The binder covers a helical face of a helix-turn-helix domain-containing protein from Actinomycetes, along with neighbouring loops and strands. Small side chains and an exposed tyrosine line this surface, with charged groups around them.

Target sequence: MAKRFIPLTEVSEILDISSAQAYALVRSGELPAIKVGGRGQWRVETTALEDYIQRMYSQTRDFVRTQGEA

The starting design is a 94-residue minibinder that engages through helices 1 and 4: RRRRNAADELTDEEMEEFMDAIFEEFSEEVRQIERRAKFSSDLDDVTEEALEVFLKPASEILSSRGISAAARAQIRAFLEEFVTTFIRSYRRRQ

Here is the predicted structure of the unmutated complex.
Amino acid sequence: MAKRFIPLTEVSEILDISSAQAYALVRSGELPAIKVGGRGQWRVETTALEDYIQRMYSQTRDFVRTQGEA
Amino acid sequence: RRRRNAADELTDEEMEEFMDAIFEEFSEEVRQIERRAKFSSDLDDVTEEALEVFLKPASEILSSRGISAAARAQIRAFLEEFVTTFIRSYRRRQ
Repeated sequence: MAKRFIPLTEVSEILDISSAQAYALVRSGELPAIKVGGRGQWRVETTALEDYIQRMYSQTRDFVRTQGEA
Repeated sequence: RRRRNAADELTDEEMEEFMDAIFEEFSEEVRQIERRAKFSSDLDDVTEEALEVFLKPASEILSSRGISAAARAQIRAFLEEFVTTFIRSYRRRQ
């Protein structure tokens, strides 16, 4: 059964970014997350990660479109 | 040239707890950085300043706790990567 919430270590593996970068996305509010079970246990809902990924695709598409207009 | 001892490094959970402590205990300094990131026209300058702001409380915590050289290096590397992403991501959310 697929997990609904994943730890930041799994976020970093999925996005192929460092643990520092994953923590920064969470702390900046760009990637919504929750803390569970005390301190330092950040979790990201998989739908929130998918939404983040779709936003990044849209940003890249817009950037590429703007560069292609030259 | 591995560290040879996992107990000398922070686990991912320990690093998250350490970073959370900075946000909690040094919240005013963090809020000042967030305000600068929100209004500044020069995010590279804010990023350099933010690194200094996070390094100072980290050093104070580490000095009081007798943390290994390996953990200190790990924390510094983490902060360098964290700050760049944090400032840019925070600005995008404004």

Every structure here is a computed model of the complex, and every outcome a prediction rather than a measurement. Each variant is built on and compared with the incumbent, the best design so far. Three-letter names denote target residues unless marked as the binder's.

## Variant 1

What follows from changing aspartate 20 to histidine and glutamate 81 to leucine?

Prediction: The modelled interface deteriorates sharply, with no reliable pose. Binder Asp20 hydrogen-bonds to Tyr23 and Trp42 and forms salt bridges with Arg27 and Lys35, while binder Glu81 hydrogen-bonds to Ser18. Histidine lacks the negative charge and leucine cannot hydrogen-bond through its side chain, so either swap could be costly.

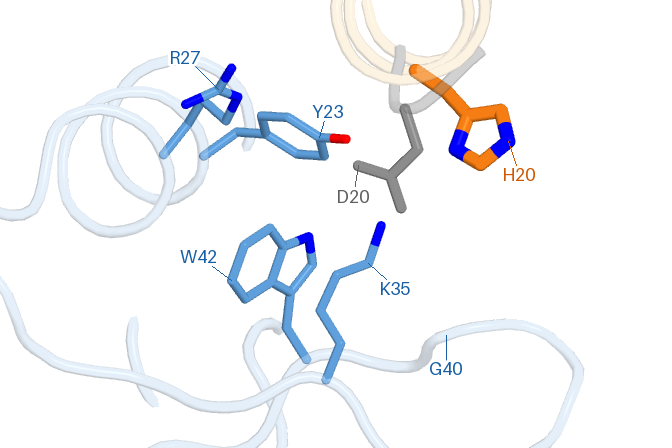
Aspartate 20 to histidine near Tyr23, Arg27, Lys35 and Trp42, with the old side chain gray, the new one orange and target residues blue. Dashes in these pictures mark polar contacts in a single prediction; the discussion ignores those that don't recur across predictions.

## Variant 2

How do glutamate 16 to alanine, phenylalanine 23 to alanine and phenylalanine 78 to leucine fare?

Prediction: Predicted affinity decreases steeply, and the binder's placement becomes uncertain. The original side chains cover Leu8, Arg27 and the Ser19–Ala20–Tyr23 patch, respectively. Shrinking all three probably removes too much packing.

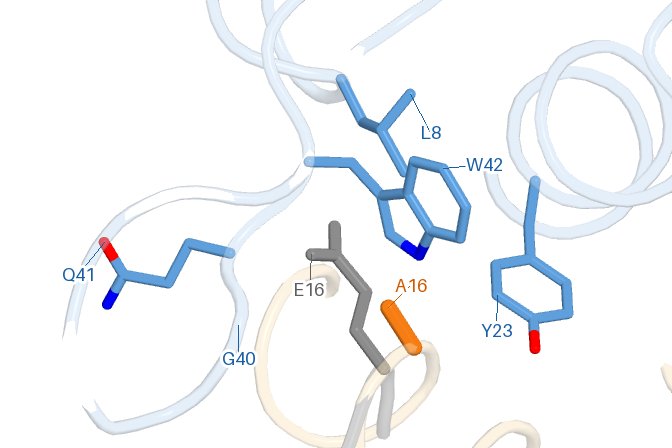
Glutamate 16 to alanine near Leu8, Tyr23 and Trp42.

## Variant 3

What about phenylalanine 82 to leucine with arginine 93 to alanine?

Prediction: The modelled interaction gets weaker. Leucine still touches Tyr23 and Ala24, but alanine gives up arginine's contacts with Gly29 and Glu30, and binder Ser89 also loses Glu30. A looser hold on that loop may explain the decline.

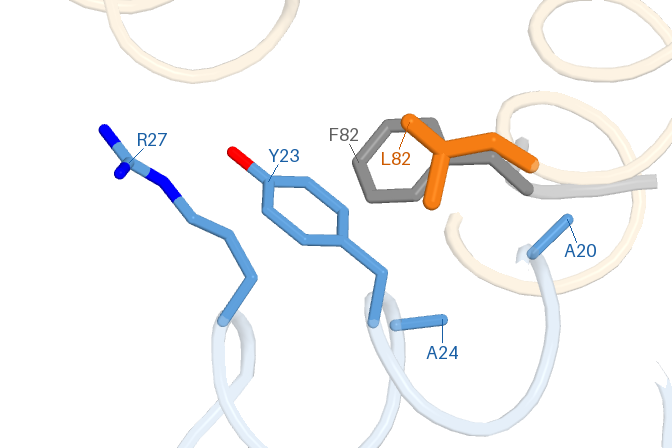
Phenylalanine 82 to leucine near Ala20, Tyr23, Ala24 and Arg27.

## Variant 4

Suppose we change glutamate 16 to proline and phenylalanine 82 to methionine?

Prediction: This variant comes out far behind in the prediction. Proline keeps Leu8 and adds Tyr23, and methionine keeps Tyr23 and Ala24, so the contacts do not explain it. Proline lacks a backbone hydrogen-bond donor and may strain helix 1.

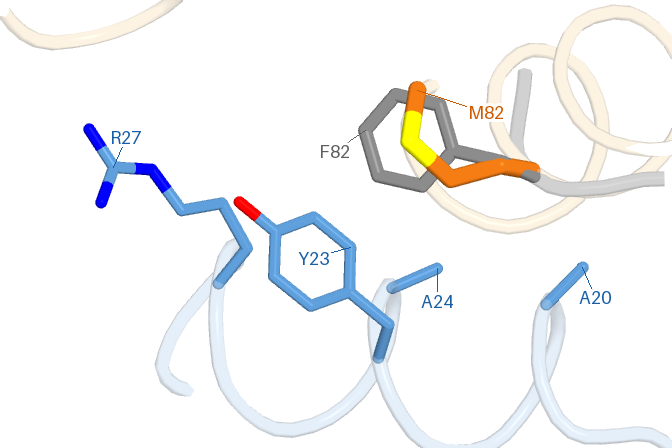
Phenylalanine 82 to methionine near Ala20, Tyr23, Ala24 and Arg27.

## Variant 5

Where do methionine 19 to glutamine and phenylalanine 86 to tryptophan lead?

Prediction: Predicted binding is greatly reduced, and no dependable pose emerges. The methionine rests on Tyr23, the phenylalanine on Arg27 and Ser28. Glutamine may be too polar for its place, or tryptophan too bulky.

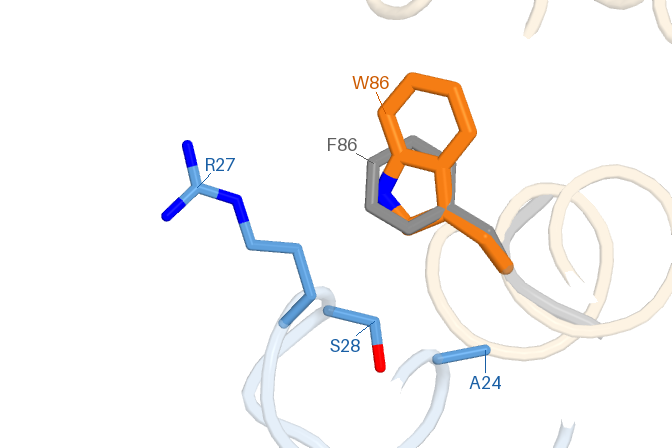
Phenylalanine 86 to tryptophan near Ala24, Arg27 and Ser28.

## Variant 6

What happens with phenylalanine 78 to isoleucine, phenylalanine 82 to tryptophan and serine 89 to proline?

Prediction: The modelled interface deteriorates badly. Isoleucine loses Ser19, tryptophan shifts from Tyr23 toward Arg27 and Ser28, and proline drops serine's hydrogen bond to Glu30. Helix 1 gains contacts with Ser19, but binder Glu81 loses its bond to Ser18, suggesting that the binder settles differently.

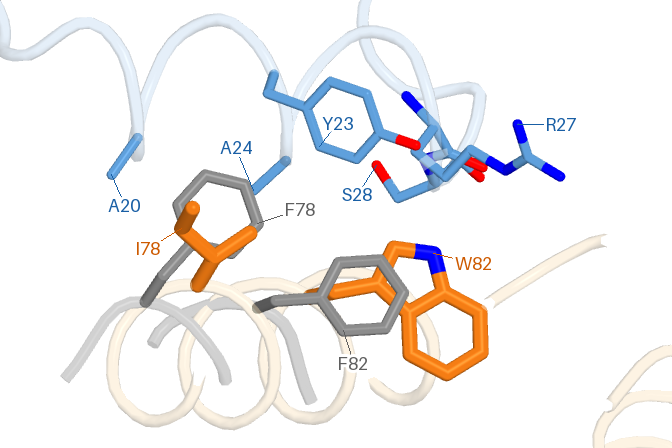
Phenylalanine 82 to tryptophan and phenylalanine 78 to isoleucine near Ala20, Tyr23, Ala24 and Arg27, with the old binder laid onto the new pose.

## Variant 7

And phenylalanine 23 to tyrosine, glutamate 81 to aspartate and phenylalanine 82 to alanine?

Prediction: The modelled interaction gets much weaker. The new tyrosine keeps Arg27 and adds Tyr23, and aspartate preserves the Ser18 hydrogen bond. Alanine, however, reaches only Ala20, leaving Tyr23 and Ala24. That gap plausibly outweighs gains elsewhere, including a salt bridge from binder Glu24 to Lys35.

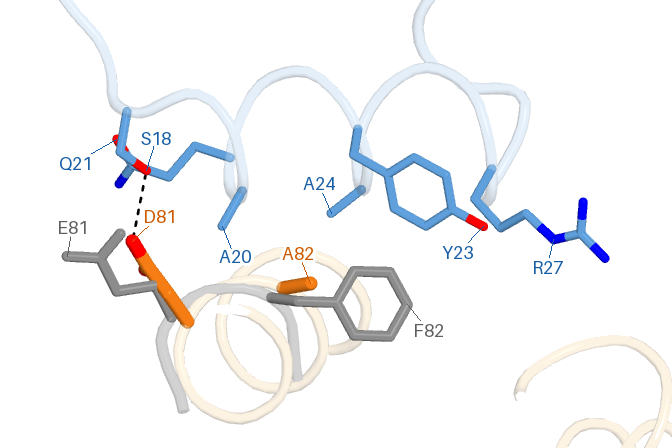
Glutamate 81 to aspartate and phenylalanine 82 to alanine near Ser18, Ala20, Tyr23 and Ala24.

## Variant 8

What do glutamate 13 to tryptophan and arginine 92 to lysine do?

Prediction: Predicted binding is essentially unchanged, and the incumbent stays. Neither residue at position 13 makes steady contact. Lysine keeps the salt bridge to Glu30 and adds a hydrogen bond to Gln59, so either positive side chain seems to serve.

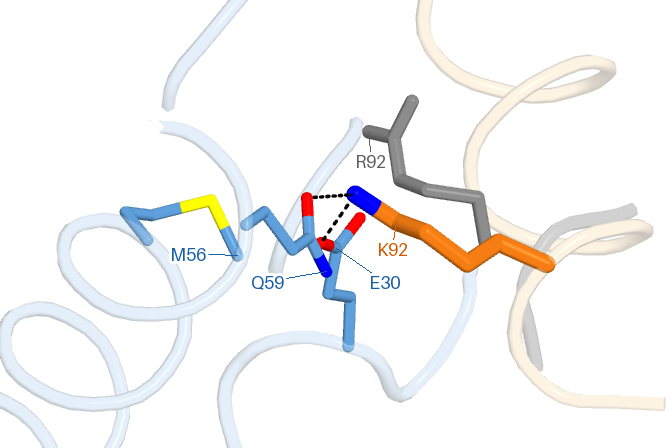
Arginine 92 to lysine near Glu30, Met56 and Gln59.

## Variant 9

How does phenylalanine 82 to methionine fare alongside threonine 85 to alanine?

Prediction: Predicted affinity increases, and this variant becomes the incumbent. Methionine adds Ala20 to the Tyr23 and Ala24 contacts, alanine keeps Gln21 while releasing Ala24, and binder Ser89 gains a hydrogen bond to Ser28. A flexible chain beside a small, helix-friendly one may fit this face better. The same methionine appears in variant 4, so its value may depend on its partners.

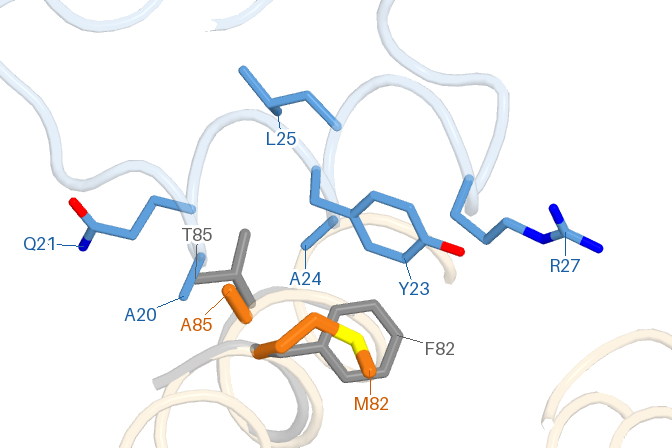
Phenylalanine 82 to methionine and threonine 85 to alanine near Ala20, Gln21, Tyr23 and Ala24.

## Variant 10

What comes of aspartate 12 to serine, glutamate 17 to glutamine and aspartate 20 to tryptophan?

Prediction: Predicted binding falls heavily, without a trustworthy pose. In the incumbent, position 12 touches Thr9 and position 17 touches Arg39. Three negative charges disappear, and, as in variant 1, losing binder Asp20's polar network is a likely contributor.

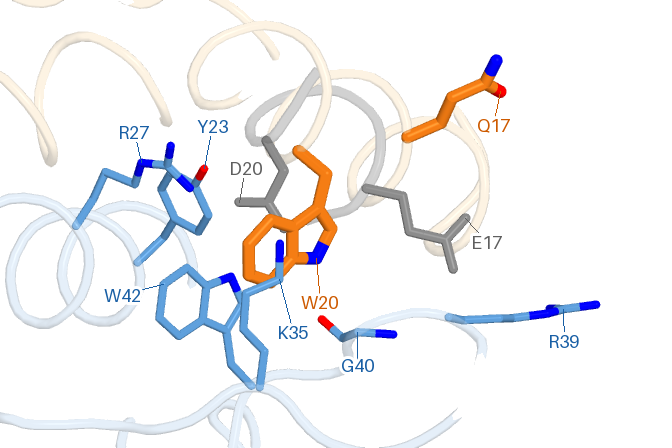
Aspartate 20 to tryptophan and glutamate 17 to glutamine near Arg27, Lys35, Arg39 and Trp42, laid onto the earlier design's pose.

## Variant 11

What if we change phenylalanine 78 to leucine, phenylalanine 86 to isoleucine and arginine 92 to methionine?

Prediction: The variant lands well behind in the prediction. Leucine only grazes Ser19 and Ala20 and loses Tyr23, isoleucine trades Ser28 for Tyr23 and Ala24, and methionine forfeits the Glu30 salt bridge. Helix 4 apparently loosens at both ends of its footprint.

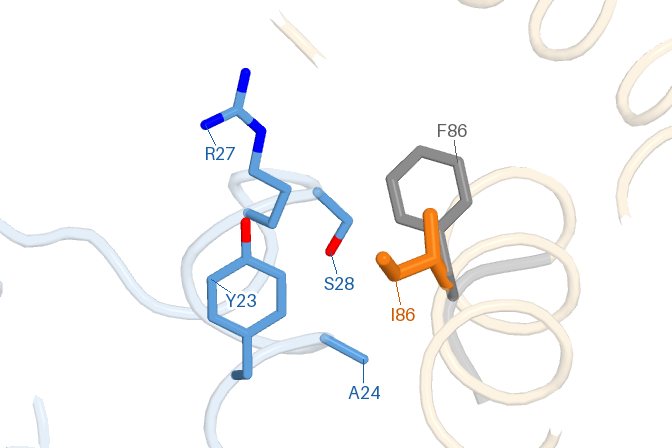
Phenylalanine 86 to isoleucine near Tyr23, Ala24, Arg27 and Ser28.

## Variant 12

How does the model respond to phenylalanine 23 to aspartate with arginine 92 to asparagine?

Prediction: The modelled interface deteriorates severely, leaving the pose unresolved. The ring lies against Tyr23 and Arg27. Aspartate might pair with Arg27 but cannot supply that broad surface, and neutral asparagine cannot form a salt bridge with Glu30.

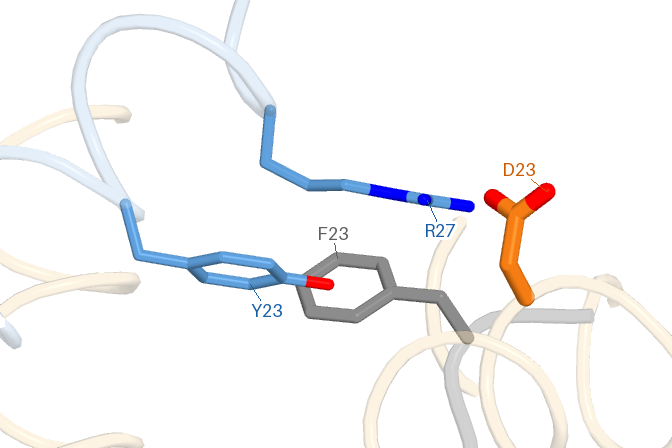
Phenylalanine 23 to aspartate near Tyr23 and Arg27, laid onto the earlier design's pose.

## Variant 13

What results from lysine 56 to glycine, tyrosine 90 to leucine and arginine 93 to glutamine?

Prediction: The modelled interaction gets stronger, and all three swaps carry forward. Position 56, in helix 3, has no steady target contact before or after. Leucine packs against Ser28, which tyrosine only brushes in the previous incumbent. Glutamine leaves Gly29, keeps Glu30 and hydrogen-bonds to Ser28, including its backbone. A closer fit around that serine is a plausible shared effect.

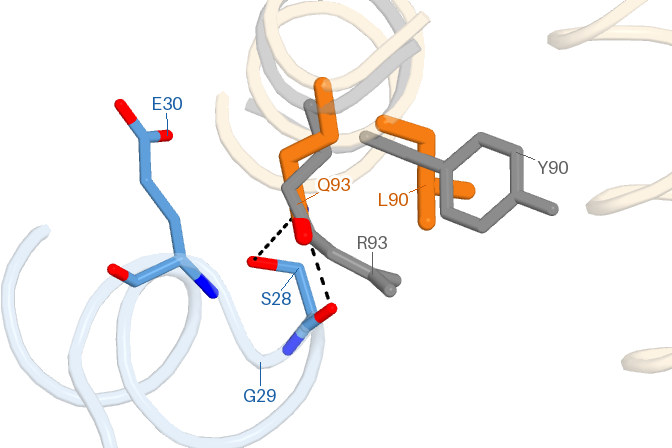
Arginine 93 to glutamine and tyrosine 90 to leucine near Ser28, Gly29 and Glu30.

## Variant 14

What about arginine 4 to lysine with serine 89 to alanine?

Prediction: Predicted affinity holds about level, so the incumbent remains. Position 4 sits in a loop without steady target contact. Alanine touches Glu30 but loses serine's hydrogen bonds to Ser28 and Glu30, and binder Gln93 loses one to Ser28. These bonds appear dispensable here.

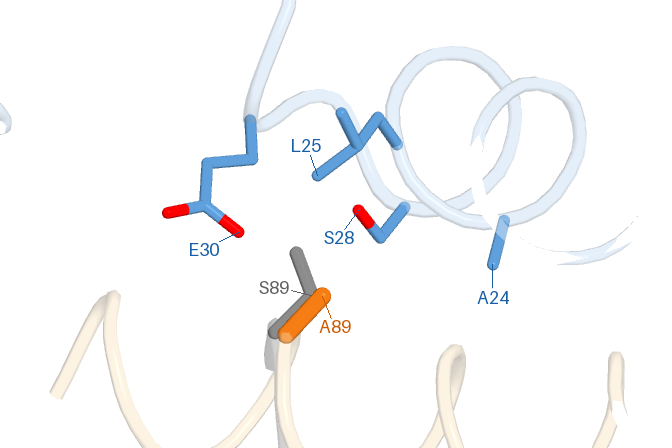
Serine 89 to alanine near Ala24, Ser28 and Glu30.

## Variant 15

Where do glutamate 16 to lysine and phenylalanine 78 to valine leave us?

Prediction: Predicted binding is drastically reduced, with no convincing placement. The glutamate lies against Leu8 and Trp42, and lysine brings positive charge toward a region already carrying Lys35. Valine is probably too short to span Ser19, Ala20 and Tyr23 as the ring does.

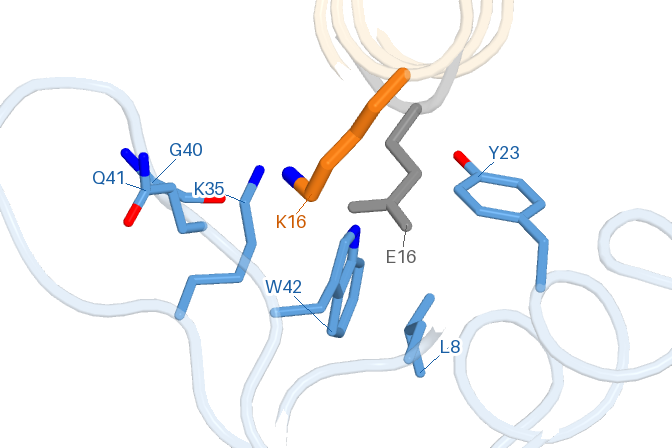
Glutamate 16 to lysine near Leu8, Lys35 and Trp42, laid onto the earlier design's pose.

## Variant 16

What is the effect of lysine 38 to arginine and threonine 84 to proline?

Prediction: The modelled interaction stays much the same, and neither swap is kept. These positions, in helices 2 and 4, make no steady target contact before or after. Proline can disturb a helix, but no clear cost shows here.

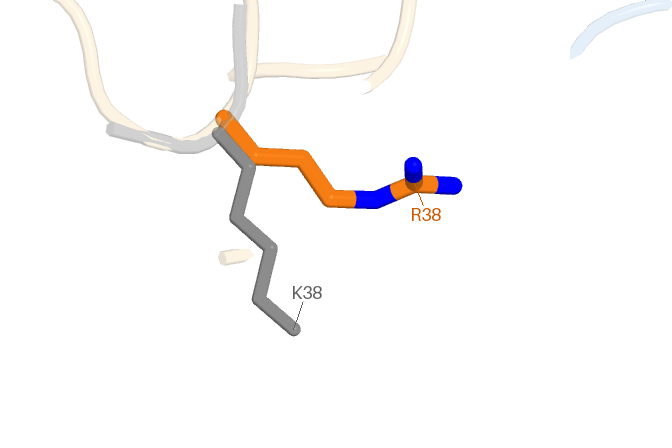
Lysine 38 to arginine, with no target residue close enough to draw.

## Variant 17

What happens with glutamate 16 to glycine and arginine 92 to glycine?

Prediction: Predicted affinity decreases. Position 16 loses Leu8 and Trp42 and merely skims Tyr23, the Glu30 salt bridge disappears, and binder Gln93 loses a bond to Ser28. Glycine's flexibility may also weaken both helices.

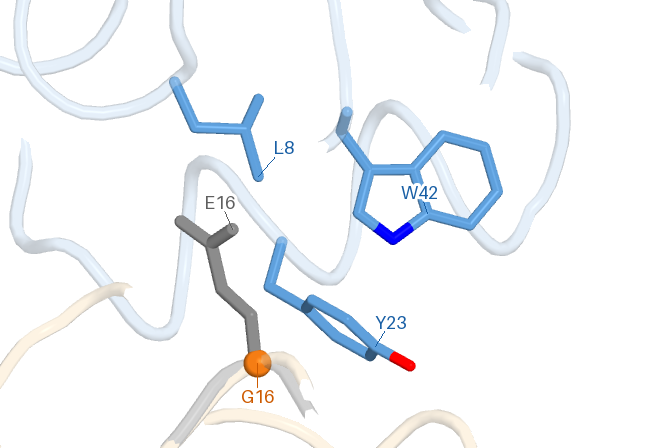
Glutamate 16 to glycine near Leu8, Tyr23 and Trp42.

## What this target wants

The best design is variant 13, which also carries the swaps of variant 9. It comes out far ahead of the start in the prediction, with a confidently modelled interface: RRRRNAADELTDEEMEEFMDAIFEEFSEEVRQIERRAKFSSDLDDVTEEALEVFLGPASEILSSRGISAAARAQIRAFLEEMVTAFIRSLRRQQ

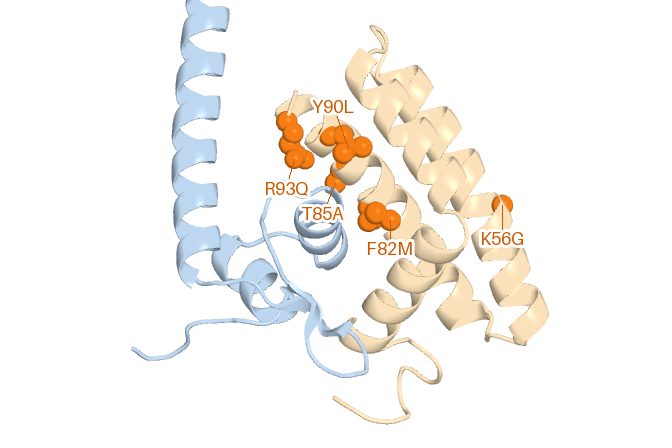
The final complex, with the target pale blue, the binder pale orange and side chains that differ from the start as orange spheres.

Because the swaps come in groups, preferences at single positions are inferences. On helix 1, the predictions favor aspartate at 20, pairing with Arg27 and Lys35 and hydrogen-bonding to Tyr23 and Trp42. Around it they favor glutamate at 16 against Leu8 and Trp42, methionine at 19 on Tyr23, and an aromatic ring at 23 over Tyr23 and Arg27.

On helix 4, they favor phenylalanines at 78 and 86, an acid at 81 for Ser18, and methionine at 82 paired with alanine at 85. Near Ser28 and Glu30, they favor leucine at 90, glutamine at 93 and a positive charge at 92, while 89 accepts serine or alanine.

The models argue against removing the charge at 20 or 92, shrinking the rings at 23, 78 or 86, placing alanine or tryptophan at 82, and putting proline at the contacting positions 16 and 89.